A binder at this site must satisfy two kinds of chemistry at once: a strand whose backbone offers hydrogen bonds, and a surrounding patch of valines and leucines bordered by charged residues. The site belongs to a dinitrogenase iron-molybdenum cofactor biosynthesis domain-containing protein from Propionibacteriaceae, and the binder is a 122-residue nanobody. Every verdict on binding, like every structure, comes from computation rather than measurement.

Target sequence: MTTENVNGLGRQVVAIPVTPTGDVEPRFGRAPEMAIATVEDGAITDWRTEQVGWDVLHDQSEHGQHHARIVRFMRDNSVTVAAAGHMGPPMVNTLGKLGLAVVVGVPEMPARDAVLAVVKRLESEDDK

Starting nanobody: EVQLVESGGGLVQPGGSLTLSCAASGFTFNVGLEAWYRQAPGKKRELVAGIIAFGELSYMDSVKGRFTISRDNAKNSVYLQMNSLRAEDTAVYYCARRSALIFPDGLRSFSWGQGTLVTVSS

Folding the sequences together gives this model.
Amino acid sequence: MTTENVNGLGRQVVAIPVTPTGDVEPRFGRAPEMAIATVEDGAITDWRTEQVGWDVLHDQSEHGQHHARIVRFMRDNSVTVAAAGHMGPPMVNTLGKLGLAVVVGVPEMPARDAVLAVVKRLESEDDK
Amino acid sequence: EVQLVESGGGLVQPGGSLTLSCAASGFTFNVGLEAWYRQAPGKKRELVAGIIAFGELSYMDSVKGRFTISRDNAKNSVYLQMNSLRAEDTAVYYCARRSALIFPDGLRSFSWGQGTLVTVSS
């Protein structure tokens, strides 16, 4: 993918788990549904959801197999940011080594609002 | 805590080239962004180039095709090769690293170098 904007200033692709009501699902690795949001210049320009079934697949897989599934999902969707209320340290380490930003501790709130807050947080430390 | 030291800045004529280097020391695990920023006098700091998710490279439009960011993991260093330099590239250049793990209300995740001056002038 060729982007016209430098990461952190113009375009981010955020993966965030969602509930059926559109709120943030607290756990990342066991989420049944993931939202993929494109944020450009402080606005969501694309929003889609995928029924990933990680709640079931997590229990049916070895940890390494499930991690690989998640990594494939992130790569296939060009994800730059993974956000959740909670993410286990091994998954944080895995995604971090691949160069994704990992935002944890995201409170229960509407997922669209959370995505915008996450991107704003990523941009807020550039003035030093 | 990581310390970042930039080098390679200087005075160069338009059309010239420079290579900037950024050496890191200290604890540097789980870096989510490695980037070069620049700040011209009286202007806001802007992101010039970055190594982002999955090792993909991203550049601001005005430097595409002229600048190349790269990493040498063995030397814990990041480089910016700047070619076809223009007067508008004059700025203090900063390397930066953002940790992979971020909390919404947590501590600052960026580490910055002190900067290296690049002056493009006849």

Numbering is sequential along each chain, with no antibody scheme. Each variant makes one swap in the running best, initially the starting nanobody, and a swap is carried forward only where stated.

The first swap is Phe110 to Asn, in CDR3, where the ring rests against the target's Glu125. The predicted complex appears less stable than the running best. No reliable pose emerges, so it is only an inference that a small amide cannot replace the ring's broad packing surface.

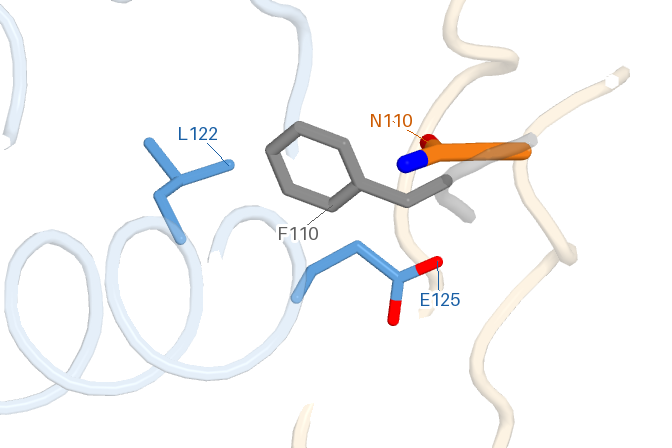
Phe110 to Asn near the target's Leu122 and Glu125, with the old side chain gray, the new one orange and target residues blue. These views use one predicted model apiece and draw its polar contacts as dashes; the text goes by what most predictions agree on, which may be fewer bonds.

Gly32 to Leu changes a CDR1 residue that only grazes the target's Gly99 and Leu100. This variant is predicted to bind more loosely. Its placement is uncertain, but leucine may be too bulky for the space beside this target loop.

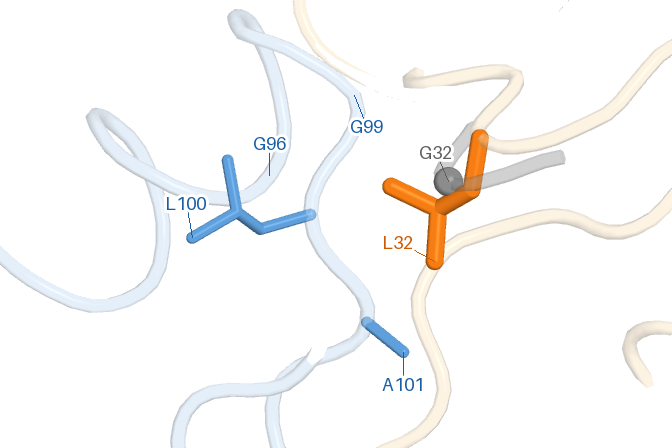
Gly32 to Leu, with the target's Gly96, Gly99, Leu100 and Ala101.

Arg98 to Leu replaces a CDR3 side chain lying against the target's Leu122. The modelled interface binds worse, and its geometry cannot be trusted. Leucine might seem a natural partner for another leucine, so the loss suggests that arginine's length or charged tip matters.

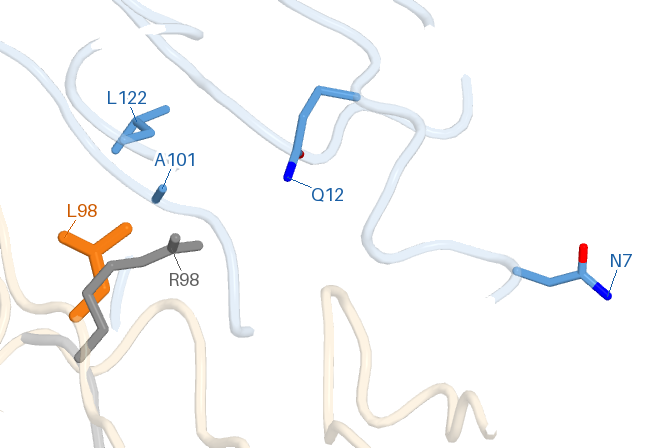
Arg98 to Leu, with the target's Asn7, Gln12, Ala101 and Leu122.

Tyr59 to Arg alters a CDR2 residue in faint contact with the target's Val6. The variant is expected to bind less strongly than the running best. It has no dependable pose, and so marginal a contact does not explain the loss.

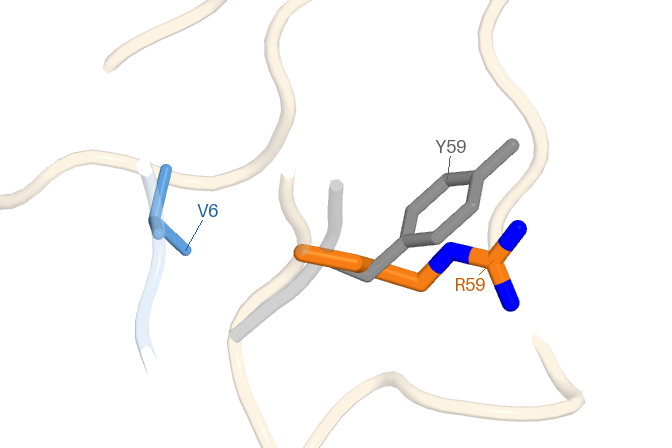
Tyr59 to Arg, laid onto the earlier design's pose beside the target's Val6.

Pro104 to Leu falls in CDR3, where proline touches the target's Val103, Gly105 and Val106 and its backbone hydrogen-bonds to Arg121. The swap is predicted to strengthen binding greatly, and it is carried forward. Leucine keeps that bond and nestles among the target's Val103, Val106, Ala117, Val118 and Arg121. It also has the backbone NH that proline lacks, and it forms a new backbone hydrogen bond with the target's Val104. Longer strand pairing and deeper nonpolar packing probably both help, outweighing the packing that the binder's Arg108 and Trp112 lose on the target's Lys128.

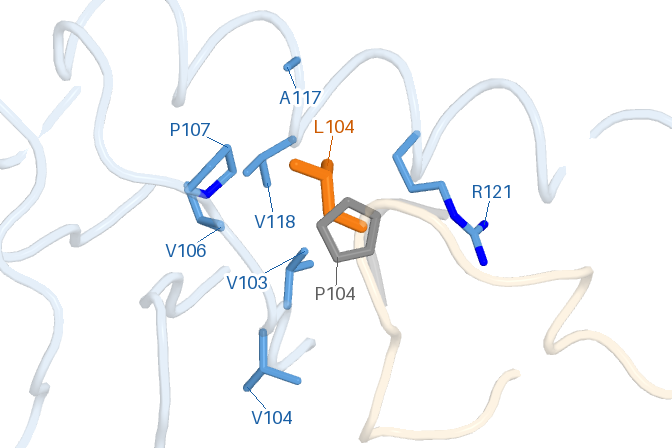
Pro104 to Leu, with the target's Val103, Val104, Val106, Ala117, Val118 and Arg121.

Ile102 to Tyr changes a CDR3 residue that pairs its backbone with the target's Val102 and Val104 and leans on Val103 and Arg121. Compared with the running best, it produces much looser predicted binding. The pairing and the Val103 contact survive, but tyrosine leaves the target's Arg121 for Ala101, Leu122 and Glu125. A compact, branched side chain likely fits between strand and helix better than a long ring.

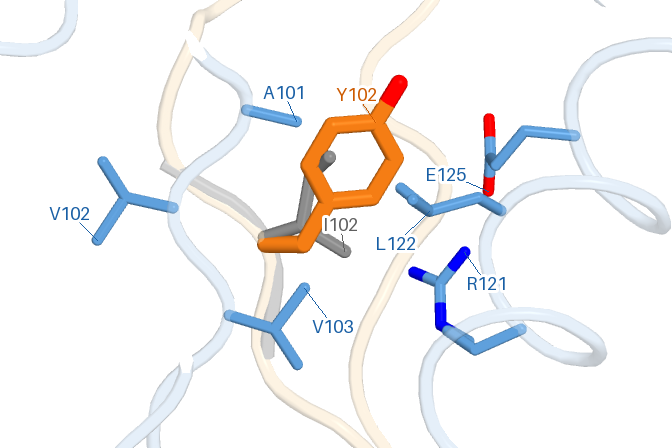
Ile102 to Tyr, with the target's Ala101, Val103, Arg121, Leu122 and Glu125.

Leu101 to Val shortens the neighboring binder side chain, which touches the target's Val92 and Val104. The modelled complex appears less stable than the running best. Valine reaches only Val92, and the binder's Ile102 loses its packing against the target's Val103. Leucine's extra length seems needed to span both valines.

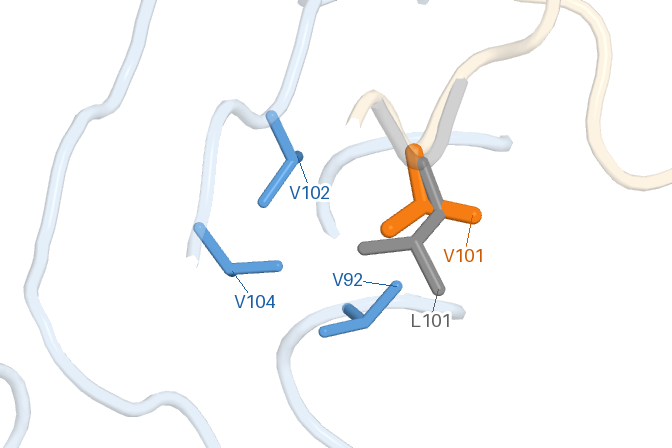
Leu101 to Val, with the target's Val92, Val102 and Val104.

Arg98 to Tyr removes an arginine that, in the current running best, forms a salt bridge with the target's Asp126. This binder is predicted to hold the target more loosely. Tyrosine meets the target's Val6 instead, and the backbone of the binder's Leu107 loses its hydrogen bond to the target's Arg121. The new packing apparently cannot repay the lost polar contacts.

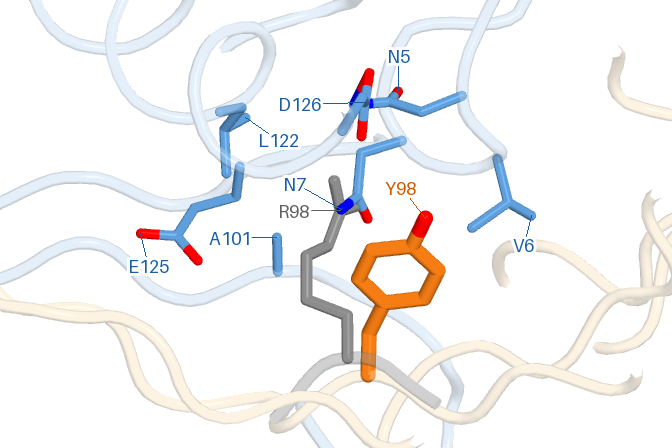
Arg98 to Tyr, with the target's Val6, Leu122, Glu125 and Asp126.

Phe54 to Tyr adds a hydroxyl to a CDR2 residue that sits among the target's Met74, Arg75, Leu98 and Leu100 and shares a backbone hydrogen bond with Leu98. The computed interface binds better, and this variant becomes the running best. Tyrosine keeps the Leu98 bond and most of the packing, touches the target's Val79, and hydrogen-bonds to the backbones of Met74 and Val79. Satisfying polar groups at the edge of a nonpolar pocket probably explains the gain, although the binder's Ala53 loses contact with the target's Leu100.

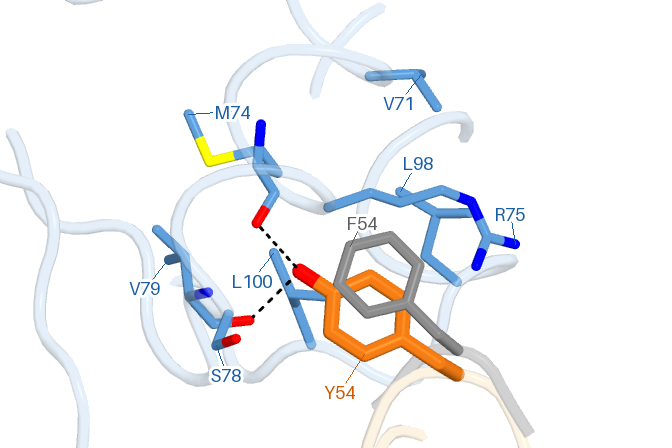
Phe54 to Tyr, with the target's Met74, Arg75, Val79, Leu98 and Leu100.

Leu104 to Phe enlarges the binder side chain lodged among the target's Val103, Val106, Ala117, Val118 and Arg121. The variant is predicted to bind about as strongly as the running best, so leucine stays. The backbone bonds persist, and the ring trades packing on Arg121 for the target's Gly105 and Pro107, while the binder's Ile102 picks up the target's Leu122. The pocket seems to accept either hydrophobic residue without rewarding extra bulk.

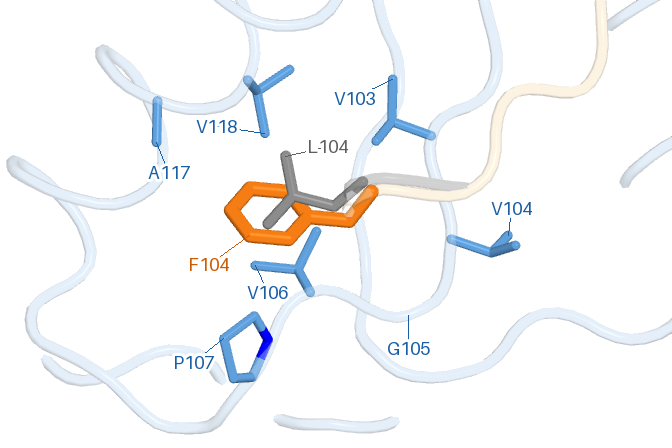
Leu104 to Phe, with the target's Val103, Gly105, Val106, Pro107, Ala117 and Val118.

Tyr54 to Pro replaces the CDR2 residue that hydrogen-bonds to the target's Met74, Val79 and Leu98 and lies against Arg75 and Leu100. The swap is predicted to weaken binding sharply, and no credible pose remains. Proline has no aromatic ring, hydroxyl or backbone NH, so it plausibly sacrifices packing and hydrogen bonding together.

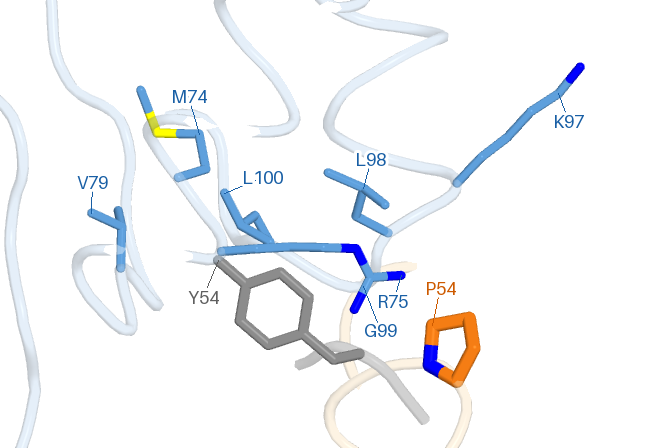
Tyr54 to Pro, laid onto the earlier design's pose, with the target's Met74, Arg75, Val79, Leu98 and Leu100.

Arg98 to Asn shortens a binder side chain that now rests on the target's Leu122 and hydrogen-bonds to its backbone. Against the running best, it produces far looser computed binding. Asparagine makes no lasting contact with the target, which suggests that polarity is of little use here without reach.

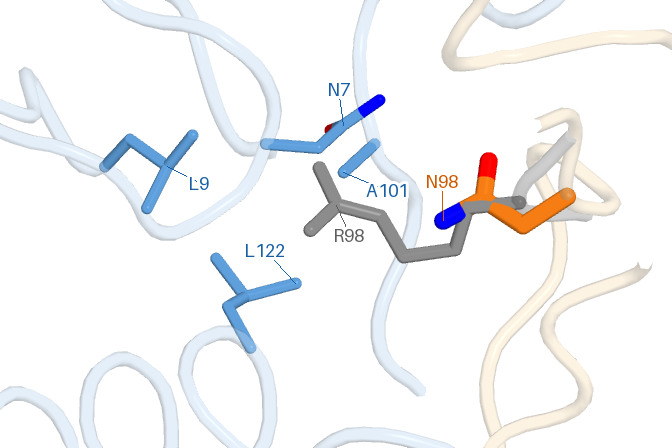
Arg98 to Asn, with the target's Asn7, Leu9, Ala101 and Leu122.

Arg98 to Phe puts a ring in place of the same arginine beside the target's Leu122. The predicted complex appears less stable than the running best. Phenylalanine finds no steady partner and the pose shifts, bringing the binder's Leu33 onto the target's Gly99 and its Tyr54 onto the target's Ser78. Bulk alone seems a poor substitute for a long, flexible hydrogen-bond donor.

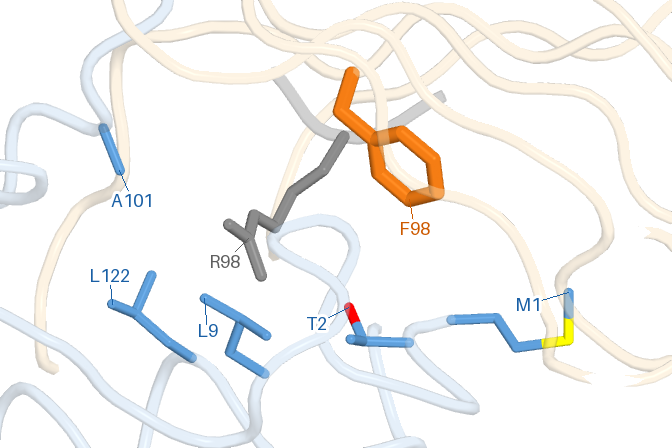
Arg98 to Phe, with the target's Met1, Thr2, Leu9, Ala101 and Leu122.

Tyr59 to Arg recurs on the current running best, where the tyrosine has no persistent target contact. The variant is modelled as binding more loosely. Arginine also finds no partner, but the pose moves. The binder's Arg45 gains a salt bridge to the target's Glu125, while its Arg98 approaches the target's like-charged Arg121. The binder's Tyr54 loses its hold on the target's Met74 and Arg75, and its Ala53 leaves the target's Thr80, so the cost may come indirectly from unseating CDR2.

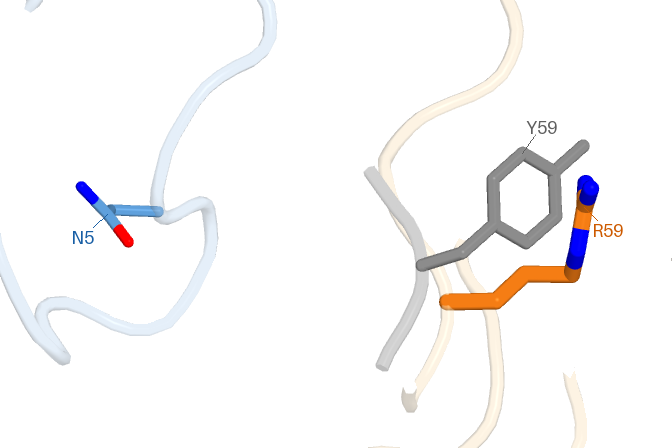
Tyr59 to Arg, with the target's Asn5.

Tyr59 to Gln puts a neutral amide at that same noncontacting position. The predicted interface binds worse. Glutamine makes no steady contact either, and the changes elsewhere are gains, including the salt bridge from the binder's Arg45 to the target's Glu125. The contacts do not explain this result, though tyrosine may support the nanobody's own structure.

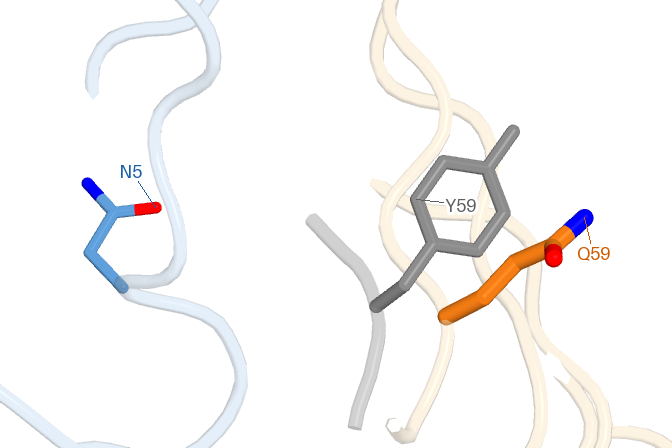
Tyr59 to Gln, with the target's Asn5.

Gly106 to Asp adds a negative charge in CDR3, where the backbone hydrogen-bonds to the target's Arg121. The variant is expected to bind about as strongly as the running best, and glycine stays. Aspartate keeps the backbone bond but forms no salt bridge. Gains elsewhere, including hydrogen bonds to the target's Asp126, may offset the contacts that nearby CDR3 residues lose with the target's Val103, Ala117 and Arg121.

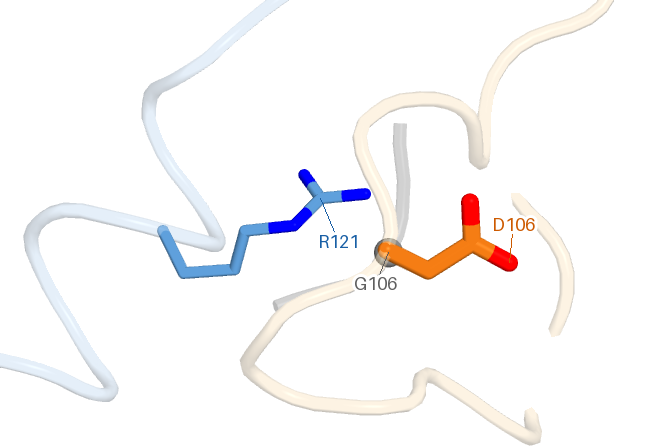
Gly106 to Asp, with the target's Arg121.

Gly32 to Ala adds a methyl group where CDR1 brushes the target's Gly99 and Leu100. The swap is predicted to strengthen binding, and it is kept. Alanine settles against the target's Ala101, and the binder's Asn30 gains packing on the target's Lys97. The binder's Arg45 pairs with the target's Glu125, although its Arg98 draws close to the target's Arg121. A methyl probably fills a gap too small for leucine, and it may also steady the loop.

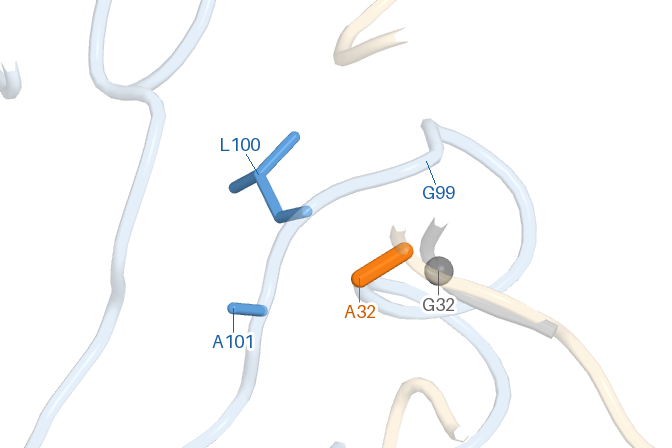
Gly32 to Ala, with the target's Gly99, Leu100 and Ala101.

The best design overall combines Pro104 to Leu, Phe54 to Tyr and Gly32 to Ala. Its predicted binding is far better than that of the start, and its interface is modelled with confidence.

Final nanobody: EVQLVESGGGLVQPGGSLTLSCAASGFTFNVALEAWYRQAPGKKRELVAGIIAYGELSYMDSVKGRFTISRDNAKNSVYLQMNSLRAEDTAVYYCARRSALIFLDGLRSFSWGQGTLVTVSS

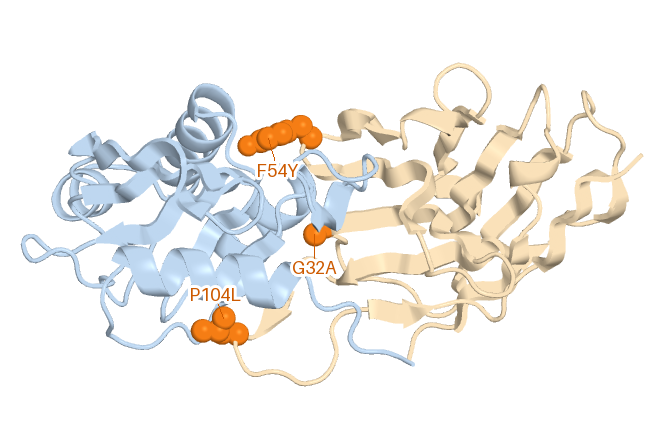
The whole final complex, with the target pale blue, the binder pale orange, and the binder's changed side chains, Ala32, Tyr54 and Leu104, as orange spheres.

The predictions favor a binder whose CDR3 pairs with the target's strand, using the backbones of binder residues 100, 102 and 104 to bond to the target's Val102 and Val104. Along that stretch of the binder, they favor leucine's reach at 101, compact isoleucine at 102, and a sizable hydrophobic residue with a free backbone NH at 104, either leucine or phenylalanine. Around this core, they prefer tyrosine at 54 for both packing and hydrogen bonding, a small alanine at 32, and arginine at 98 to reach the target near Leu122 and Asp126.

In the binder, the predictions disfavor proline at 54 or 104, leucine's bulk at 32, valine at 101, tyrosine at 102, and asparagine in place of Phe110. Every replacement tried for the binder's Arg98 or Tyr59 lowers predicted binding, even though Tyr59 hardly meets the target, and a negative charge at 106 brings no predicted benefit.